# Reading a nanobody's interface with triosephosphate isomerase

The target is triosephosphate isomerase from a Thermoproteota archaeon, possibly one domain of it, and the binder is a nanobody; each chain is numbered sequentially from its first residue.

Target sequence: MKVYPNSIGKRALDIARSAEKVSEETGVRVVLCPPHTELYRVSSSTSAPCWAQSADAVELGAHTGAVPLEAALEAGAKGVLLNHSEKPLRIWELAYLAEKAKVLKLETCVCANSLQSVSACIGVKPSYIAYEPPELIGGDISVTKAKPDIVQEAVNLVRSKDPDIAVLCGAGVKKAEDVSKAIELGTVGVLVASGVVASRDPYTKLMELAGGATKPL

Starting nanobody sequence: QVQLVESGGGSVQAGGSLRLSCVASGDPFRILTAGWFRQAPGKEREGVAALLVVPKITYYADSVKGRFTVSLDNAKNTVYLQMNSLKPEDTALYYCAARRIYIYGPLKEKFYAYWGQGTQVTVSA

Co-folded model of the target and the binder:
Amino acid sequence: MKVYPNSIGKRALDIARSAEKVSEETGVRVVLCPPHTELYRVSSSTSAPCWAQSADAVELGAHTGAVPLEAALEAGAKGVLLNHSEKPLRIWELAYLAEKAKVLKLETCVCANSLQSVSACIGVKPSYIAYEPPELIGGDISVTKAKPDIVQEAVNLVRSKDPDIAVLCGAGVKKAEDVSKAIELGTVGVLVASGVVASRDPYTKLMELAGGATKPL
Amino acid sequence: QVQLVESGGGSVQAGGSLRLSCVASGDPFRILTAGWFRQAPGKEREGVAALLVVPKITYYADSVKGRFTVSLDNAKNTVYLQMNSLKPEDTALYYCAARRIYIYGPLKEKFYAYWGQGTQVTVSA
């Protein structure tokens, strides 16, 4: 959900309830990544699974303004998004957070922006690696149309090295067919932000995207 | 299509253990959710345990937490349910189910597309 105007306050709950309704109607798992200030409200008010948008690589203690994984867990997170292009992490921070998340039984989704980054993130042993090429972020062309071979190669690379890591892709995903193509290429799903959060009707947009996930390929 | 075959059912005394197996055949490629359900006589079928196949996230009904473990053998296309500390109330027909997507609320049977025939588990006092 990032920190768009629609992703805070009552509006964040409206999006979360739309996602919950879509999941109840379609069976498609929709995970929300609300801003840290909204995490508890969304997770306690809906049945939708939530991931924290980020976490800090710190132990509990004197860390003014930090968000440790324990705090995200206490707020109701089921996982964490790490190394998004808007909040990149150093490799030792990724390793620390991934290992700690396993102890806390939190899912981890590590973002990668190239095949080399995908390859490097395998050693972190996250639950998911999300491929998002930076040149497509915020654009009108889906990663599944612009770079289908690279998405496939990322899936094959991860599967060959560690079959317990799932692959997601993102950037420019806007239509049901983009989701269907992502799944055809071997991902388990997609990352979407502005296409849903900025939509006048998040429910209808999510229903469309969920339809792409359930179509026969 | 995917075909699911359960095995490993039987009779056991309370406190005993059983291991159920569910072998997927046909076209099992891209199964992403697997689940175990049970139906006792005169009762509705209920979810027992479920697994998101990768990255292997597990879910359990409260009544079986700590006693049952769901696991996967990718090489054999087989999902297991290890049942320990069995109680007479665990007596039921146990079903394996699957879907090609991650299921929201995977202990609910509504969204599963493929089902096995069931294997009987009987726990005597």

The structures and binding effects described here are all computed, and none of them is an experimental finding.

## P55L

With P55L installed, the nanobody is predicted to prove a far inferior binder, so the starting design remains the incumbent. P55 sits in CDR2 and packs against the target's S127 and Y128, where a loop runs into a strand. For L55 the model offers no placement that can be trusted, so there are no new contacts to compare. Leucine is larger and more flexible than proline, and that may suit this spot poorly, but the structure cannot confirm it.

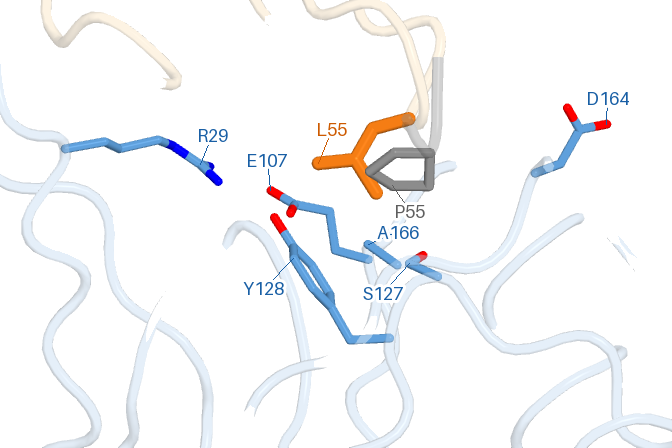
Close-up of P55L, with the old side chain in gray, the new one in orange and target residues R29, E107, S127, Y128, D164 and A166 in blue. These views use one predicted model apiece and draw its polar contacts as dashes; some don't hold up in repeat predictions, and the text doesn't count them.

## I101L

The target is predicted to associate less readily with the I101L mutant than with the incumbent, which is kept. I101 lies in CDR3, and in the starting design it makes only marginal contact with the target's G27 and V28 in a loop and A213 and T214 in a helix. L101 settles more firmly against T214. On contacts alone that looks like a small gain, so they do not explain the predicted loss.

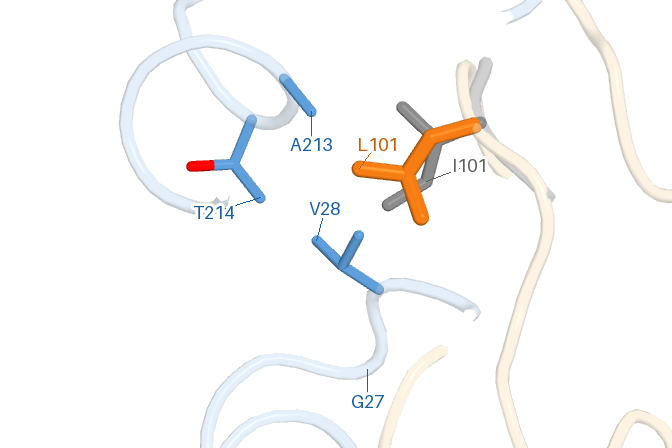
Close-up of I101L, showing target residues G27, V28, A213 and T214.

## L52Y

The L52Y mutant should, by prediction, bind the target far more tightly than the incumbent, and it becomes the new one. Residue 52 is in CDR2, facing the target's loop residue R29. L52 packs on R29, and Y52 does the same, but with an aromatic ring in place of an aliphatic chain. An aromatic face is a good partner for a positively charged arginine, which is the likeliest reason for the improvement. Nearby, the backbone of the binder's Y102 also gains a hydrogen bond with the backbone of R29, so the substitution's effect may reach beyond its own side chain.

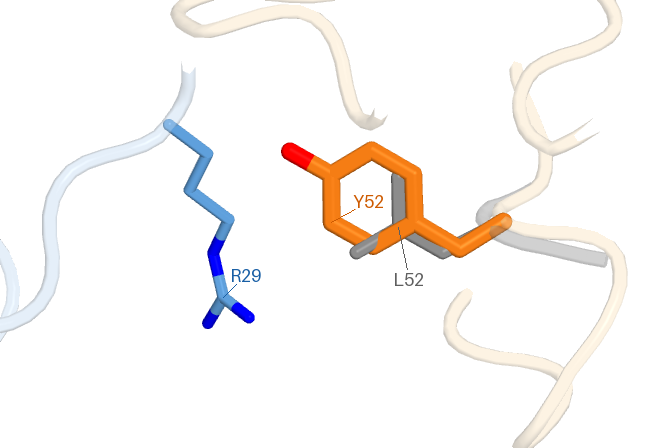
Close-up of L52Y, showing target residue R29.

## I101V

Predicted engagement of the target wanes with the I101V substitution, and the L52Y design stays in place. In this incumbent, I101 packs on the target's V28. V101 gives that up and makes only slight contact with A213, while the backbone hydrogen bond between the binder's Y102 and the target's R29 disappears. Valine is smaller than isoleucine, so it probably has less hydrophobic surface to offer V28.

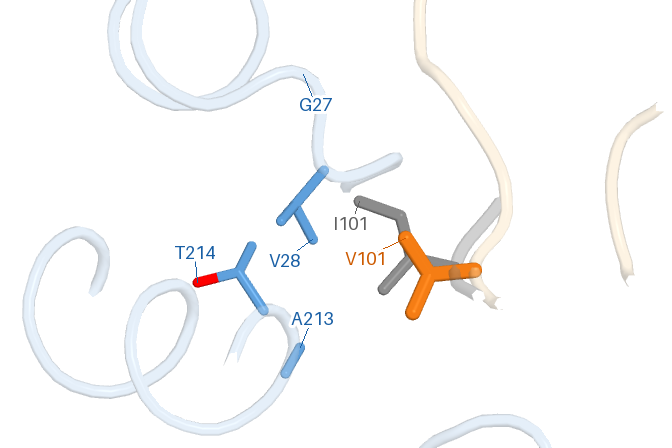
Close-up of I101V, showing target residues G27, V28, A213 and T214.

## L32Y

Once L32Y is made, the nanobody is expected to grip the target much more loosely than the incumbent does, and the substitution is dropped. L32, in CDR1, packs on V188 in a target loop. Y32 still packs on V188, so the contact survives in name. Elsewhere, the side chain of the binder's Y104 gains a hydrogen bond to the backbone of the target's S47, and the binder's Y102 loses its packing on the target's Y128. A bulky ring may simply fit less well beside V188 than leucine does.

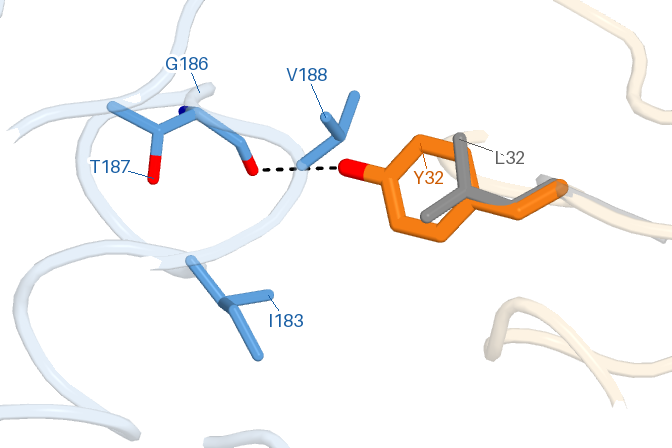
Close-up of L32Y, showing target residues I183, G186, T187 and V188.

## Y102Q

The Y102Q mutant should bind the target more avidly than the incumbent, according to the prediction, and it is carried forward on top of L52Y. Y102, in CDR3, packs on the target's R29, Y128 and V188, and its backbone hydrogen-bonds with that of R29. Q102 keeps the backbone bond and the packing on R29. It gives up the packing on Y128 and V188 but forms a hydrogen bond to Y128. The binder's Y52 also gains a hydrogen bond to R29. A plausible reading is that a polar amide suits this polar corner of the target better than a second large ring does.

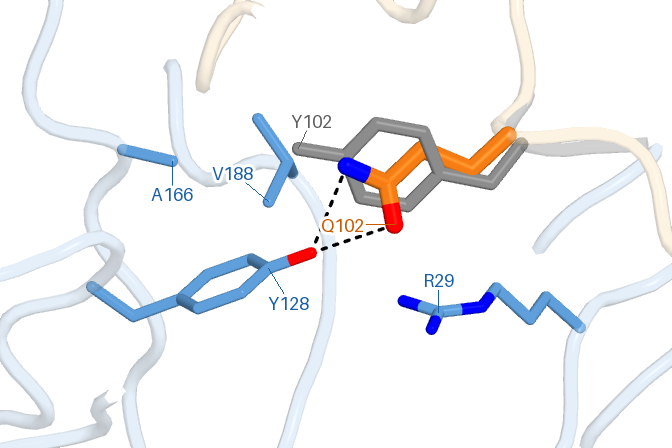
Close-up of Y102Q, showing target residues R29, Y128, A166 and V188.

## L32F

With L32F installed, the nanobody is predicted to be an inferior binder, and the L52Y/Y102Q design remains the incumbent. F32 packs on the target's V188, just as L32 does, and no other contact changes. The contact list therefore does not account for the loss. Since phenylalanine has no hydroxyl, the bulk and shape of an aromatic ring are the likelier problem here, and that reading also fits L32Y.

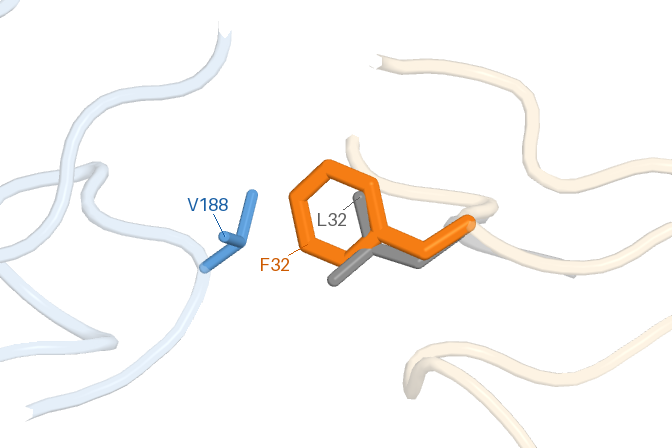
Close-up of L32F, showing target residue V188.

## I103Q

The target is predicted to associate with the I103Q mutant about as readily as with the incumbent, which is retained. I103 is in CDR3 and only grazes the target's loop residues G27 and R29; Q103 grazes the same pair. Around it, the side chain of the binder's R99 gains a hydrogen bond to the backbone of the target's T26, while the binder's Y104 loses its packing on P49. Position 103 touches so little of the target that exchanging a hydrophobic side chain for a polar one probably has little to act on.

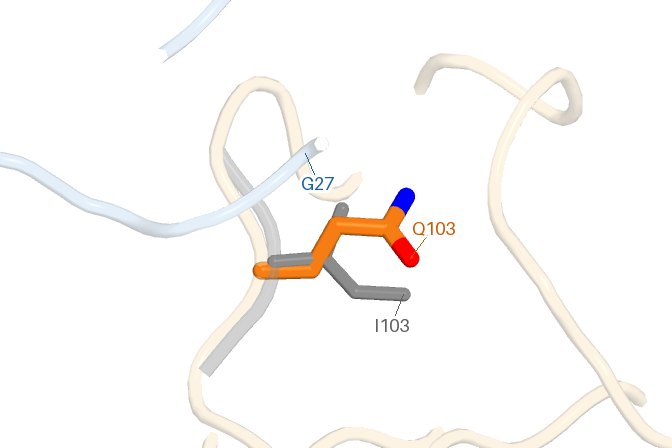
Close-up of I103Q, showing target residue G27.

## R30G

The R30G mutant should bind the target about as well as the incumbent, by prediction, and it is not adopted. R30, in CDR1, sits close to the target's helix residue R159, and both carry positive charge. G30 removes that unfavorable pairing but makes no lasting contact of its own. Because the predicted effect is so small, the repulsion is probably weak at this distance.

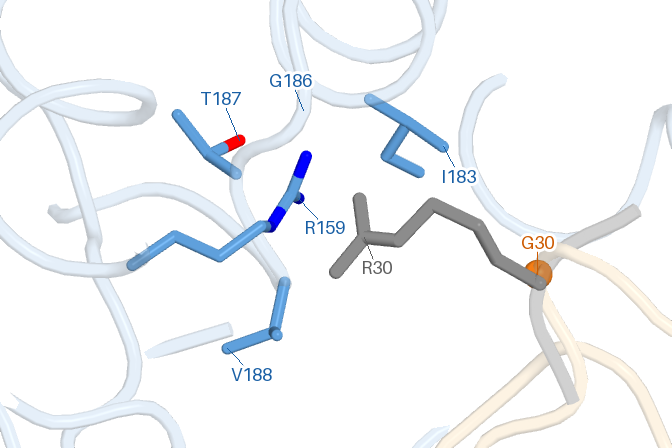
Close-up of R30G, showing target residues R159, I183, G186, T187 and V188.

## Y52F

Predicted engagement of the target persists essentially unchanged with Y52F, and the incumbent keeps its tyrosine. Y52 packs on the target's R29 and hydrogen-bonds to it. F52 keeps the packing and loses the bond, which suggests that the ring matters more than the hydroxyl. The comparison is not perfectly clean, because other binder residues shift too: R99's side chain hydrogen-bonds to the backbone of the target's T26, Y104 packs on S47, and K108 forms a salt bridge with E24, while F111 loses its packing on E25. Some of these gains may offset the missing bond.

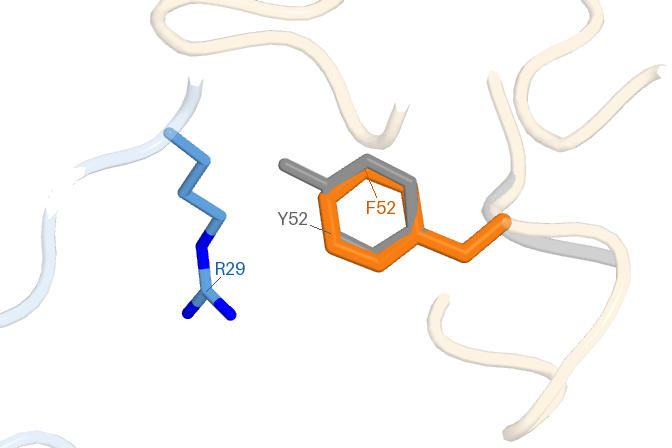
Close-up of Y52F, showing target residue R29.

## V54W

Once V54W is made, the nanobody is expected to grip the target far more loosely than the incumbent does, and the substitution is rejected. V54, in CDR2, packs on the target's D164 and I165 in a loop and A166 in the adjoining strand. W54 keeps only A166 of these. It packs instead on R159 and V188, and its side chain hydrogen-bonds to the backbone of P163. The binder's Y52 loses its hydrogen bond to R29. Tryptophan is probably too large for the space valine fills, and its new contacts do not make up for the displacement.

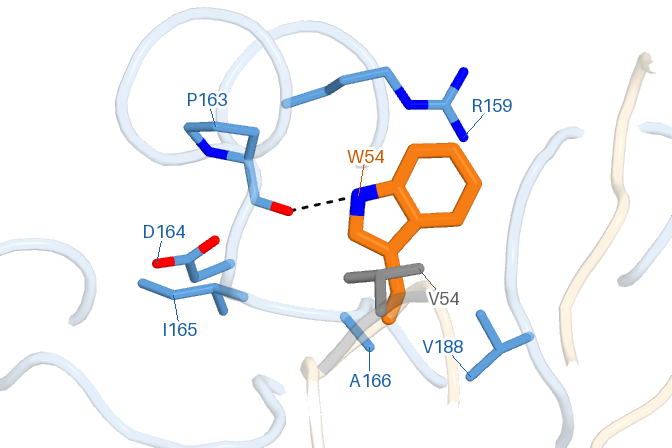
Close-up of V54W, showing target residues R159, P163, D164, I165, A166 and V188.

## Q102W

The Q102W mutant should bind the target much less avidly than the incumbent, the prediction says, so Q102 stays. W102 packs on the target's R29, Y128 and V188, the same three residues that tyrosine met here, but both hydrogen bonds made by Q102 are gone: the backbone one with R29 and the one to Y128. Other binder residues lose ground as well, with Y52 no longer hydrogen-bonding to R29, K56 no longer packing on D164 and I101 no longer packing on V28. R99's side chain gains a hydrogen bond to the backbone of T214, and R100 packs on P216. The likely lesson is that more aromatic surface at this position does not replace lost polar contacts.

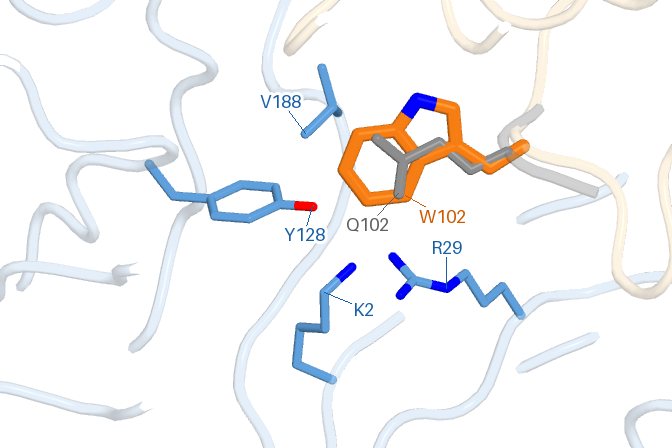
Close-up of Q102W, showing target residues K2, R29, Y128 and V188.

## F111S

With F111S installed, the nanobody is predicted to prove a far inferior binder, and the incumbent stands. F111, in CDR3, packs on the target's E24, E25 and T26 at the end of a helix and on G27 in the loop that follows. S111 makes no lasting contact, and the whole modelled pose shifts. The binder's L32 loses V188, I101 loses V28, and Y52 exchanges its bond to R29 for one made by Y59. V54 picks up P163, and Q102 picks up V188. Serine is small and polar, so it most likely cannot replace the broad hydrophobic surface of phenylalanine.

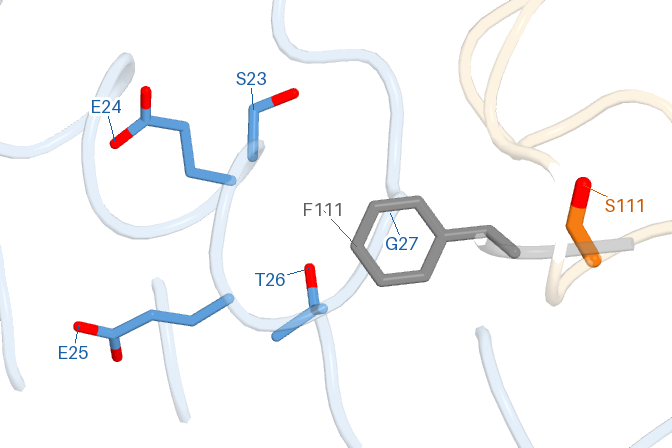
Close-up of F111S, showing target residues S23, E24, E25, T26 and G27.

## K110R

The target is predicted to associate with the K110R mutant about as readily as with the incumbent, which is left as it is. K110, in CDR3, makes only slight contact with the target's helix residue E24. R110 adds a hydrogen bond from its side chain to the backbone of E24. Both residues carry a positive charge next to an acidic one, which may be why the exchange makes so little difference.

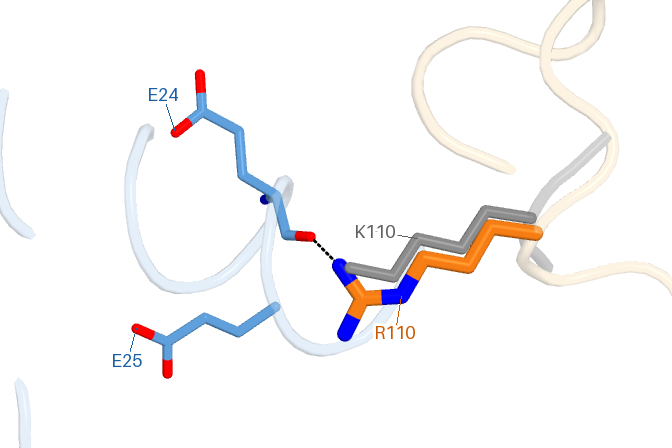
Close-up of K110R, showing target residues E24 and E25.

## R99S

The R99S mutant should bind the target about as well as the incumbent, by prediction, and R99 is retained. R99, in CDR3, has only a glancing contact with the target's helix residue T214, and S99 has no steady contact at all. The binder's Y104 also loses its packing on G27. With so little contact to begin with, shortening the side chain probably costs little.

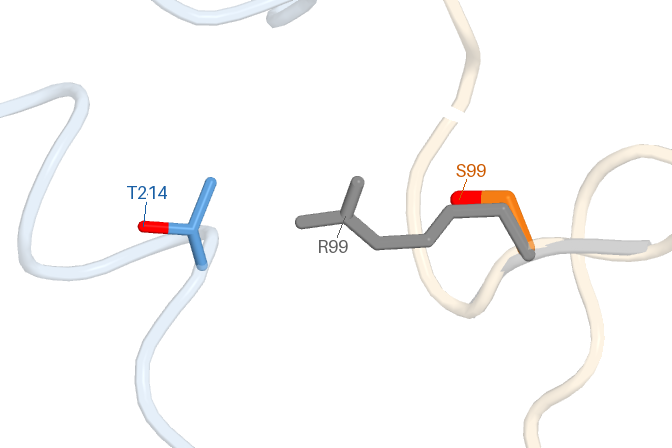
Close-up of R99S, showing target residue T214.

## K110Y

Predicted engagement of the target wanes severely with K110Y, and the lysine stays. The model gives no dependable placement for Y110, so the contacts cannot show what goes wrong. One inference is that tyrosine removes the positive charge beside the target's acidic E24, a charge that arginine preserves.

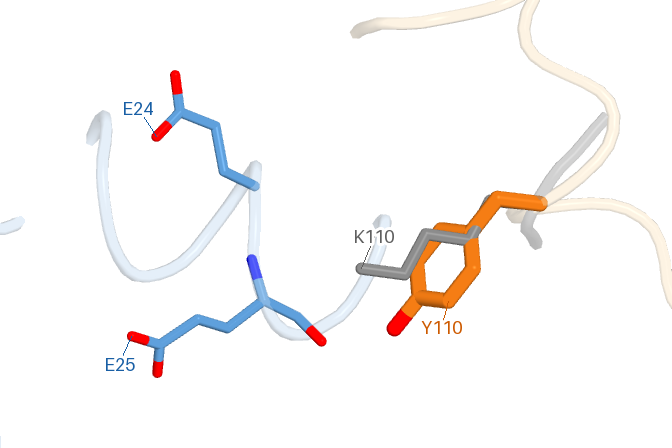
Close-up of K110Y, with the variant laid onto the earlier design's pose and target residues E24 and E25 shown.

## I101L, on the L52Y/Y102Q background

Once I101L is made in this background, the nanobody is expected to grip the target about as tightly as the incumbent does, and isoleucine is kept. L101 holds the packing on the target's V28 and adds T214. In the starting design the same substitution was predicted to weaken binding. The background now differs at both 52 and 102, so the change in outcome cannot be assigned to either one.

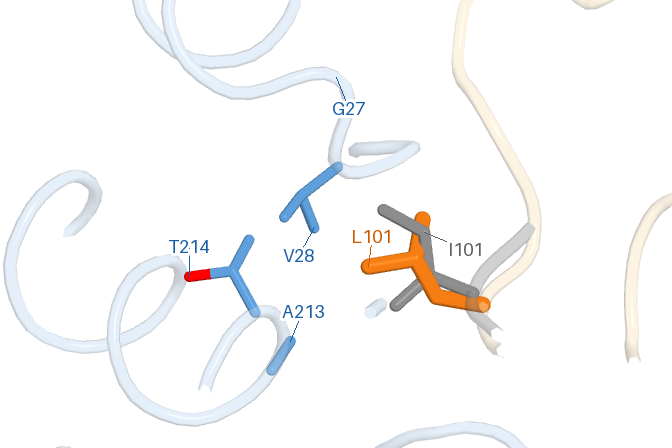
Close-up of I101L, showing target residues G27, V28, A213 and T214.

## The best design: L52Y/Y102Q

The best design carries two substitutions, L52Y and Y102Q, and is predicted to bind far better than the starting nanobody. Its modelled interface is confident.

Final nanobody sequence: QVQLVESGGGSVQAGGSLRLSCVASGDPFRILTAGWFRQAPGKEREGVAALYVVPKITYYADSVKGRFTVSLDNAKNTVYLQMNSLKPEDTALYYCAARRIQIYGPLKEKFYAYWGQGTQVTVSA

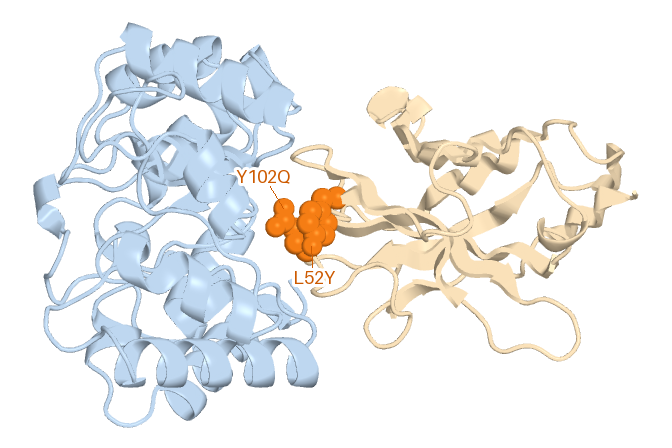
The whole final complex, with the target in pale blue, the binder in pale orange and the side chains that differ from the start as orange spheres.

## What this target wants from a binder

The predictions favor building around the target's R29. Position 52 of the binder wants an aromatic ring against it: tyrosine is predicted to be far better than leucine, and phenylalanine does about as well as tyrosine. Position 102, next to it, favors glutamine, which can hydrogen-bond to Y128 while its backbone bonds with R29. Tyrosine is predicted to be weaker there and tryptophan much weaker.

Several hydrophobic positions appear to depend on fit. Beside V188, position 32 favors leucine over either aromatic residue tried. Position 54 favors compact valine against D164, I165 and A166, and tryptophan is best avoided. Proline at 55 is preferred to leucine, though the reason is unclear. Position 111 needs a large hydrophobic side chain over E24 to G27, and serine there is predicted to be very costly. At 101, isoleucine is the safe choice: valine is predicted to be worse, and leucine's effect depends on the background.

Near the acidic E24, position 110 favors a positive charge, with lysine and arginine about equal and tyrosine much worse. Positions 30, 99 and 103 tolerate the single changes tried, so they offer freedom more than affinity. K56, which forms a salt bridge with D164, along with I57 on E107 and Y104 around G27, also belongs to the modelled interface. None of the three was varied, so their importance is inferred from contacts alone.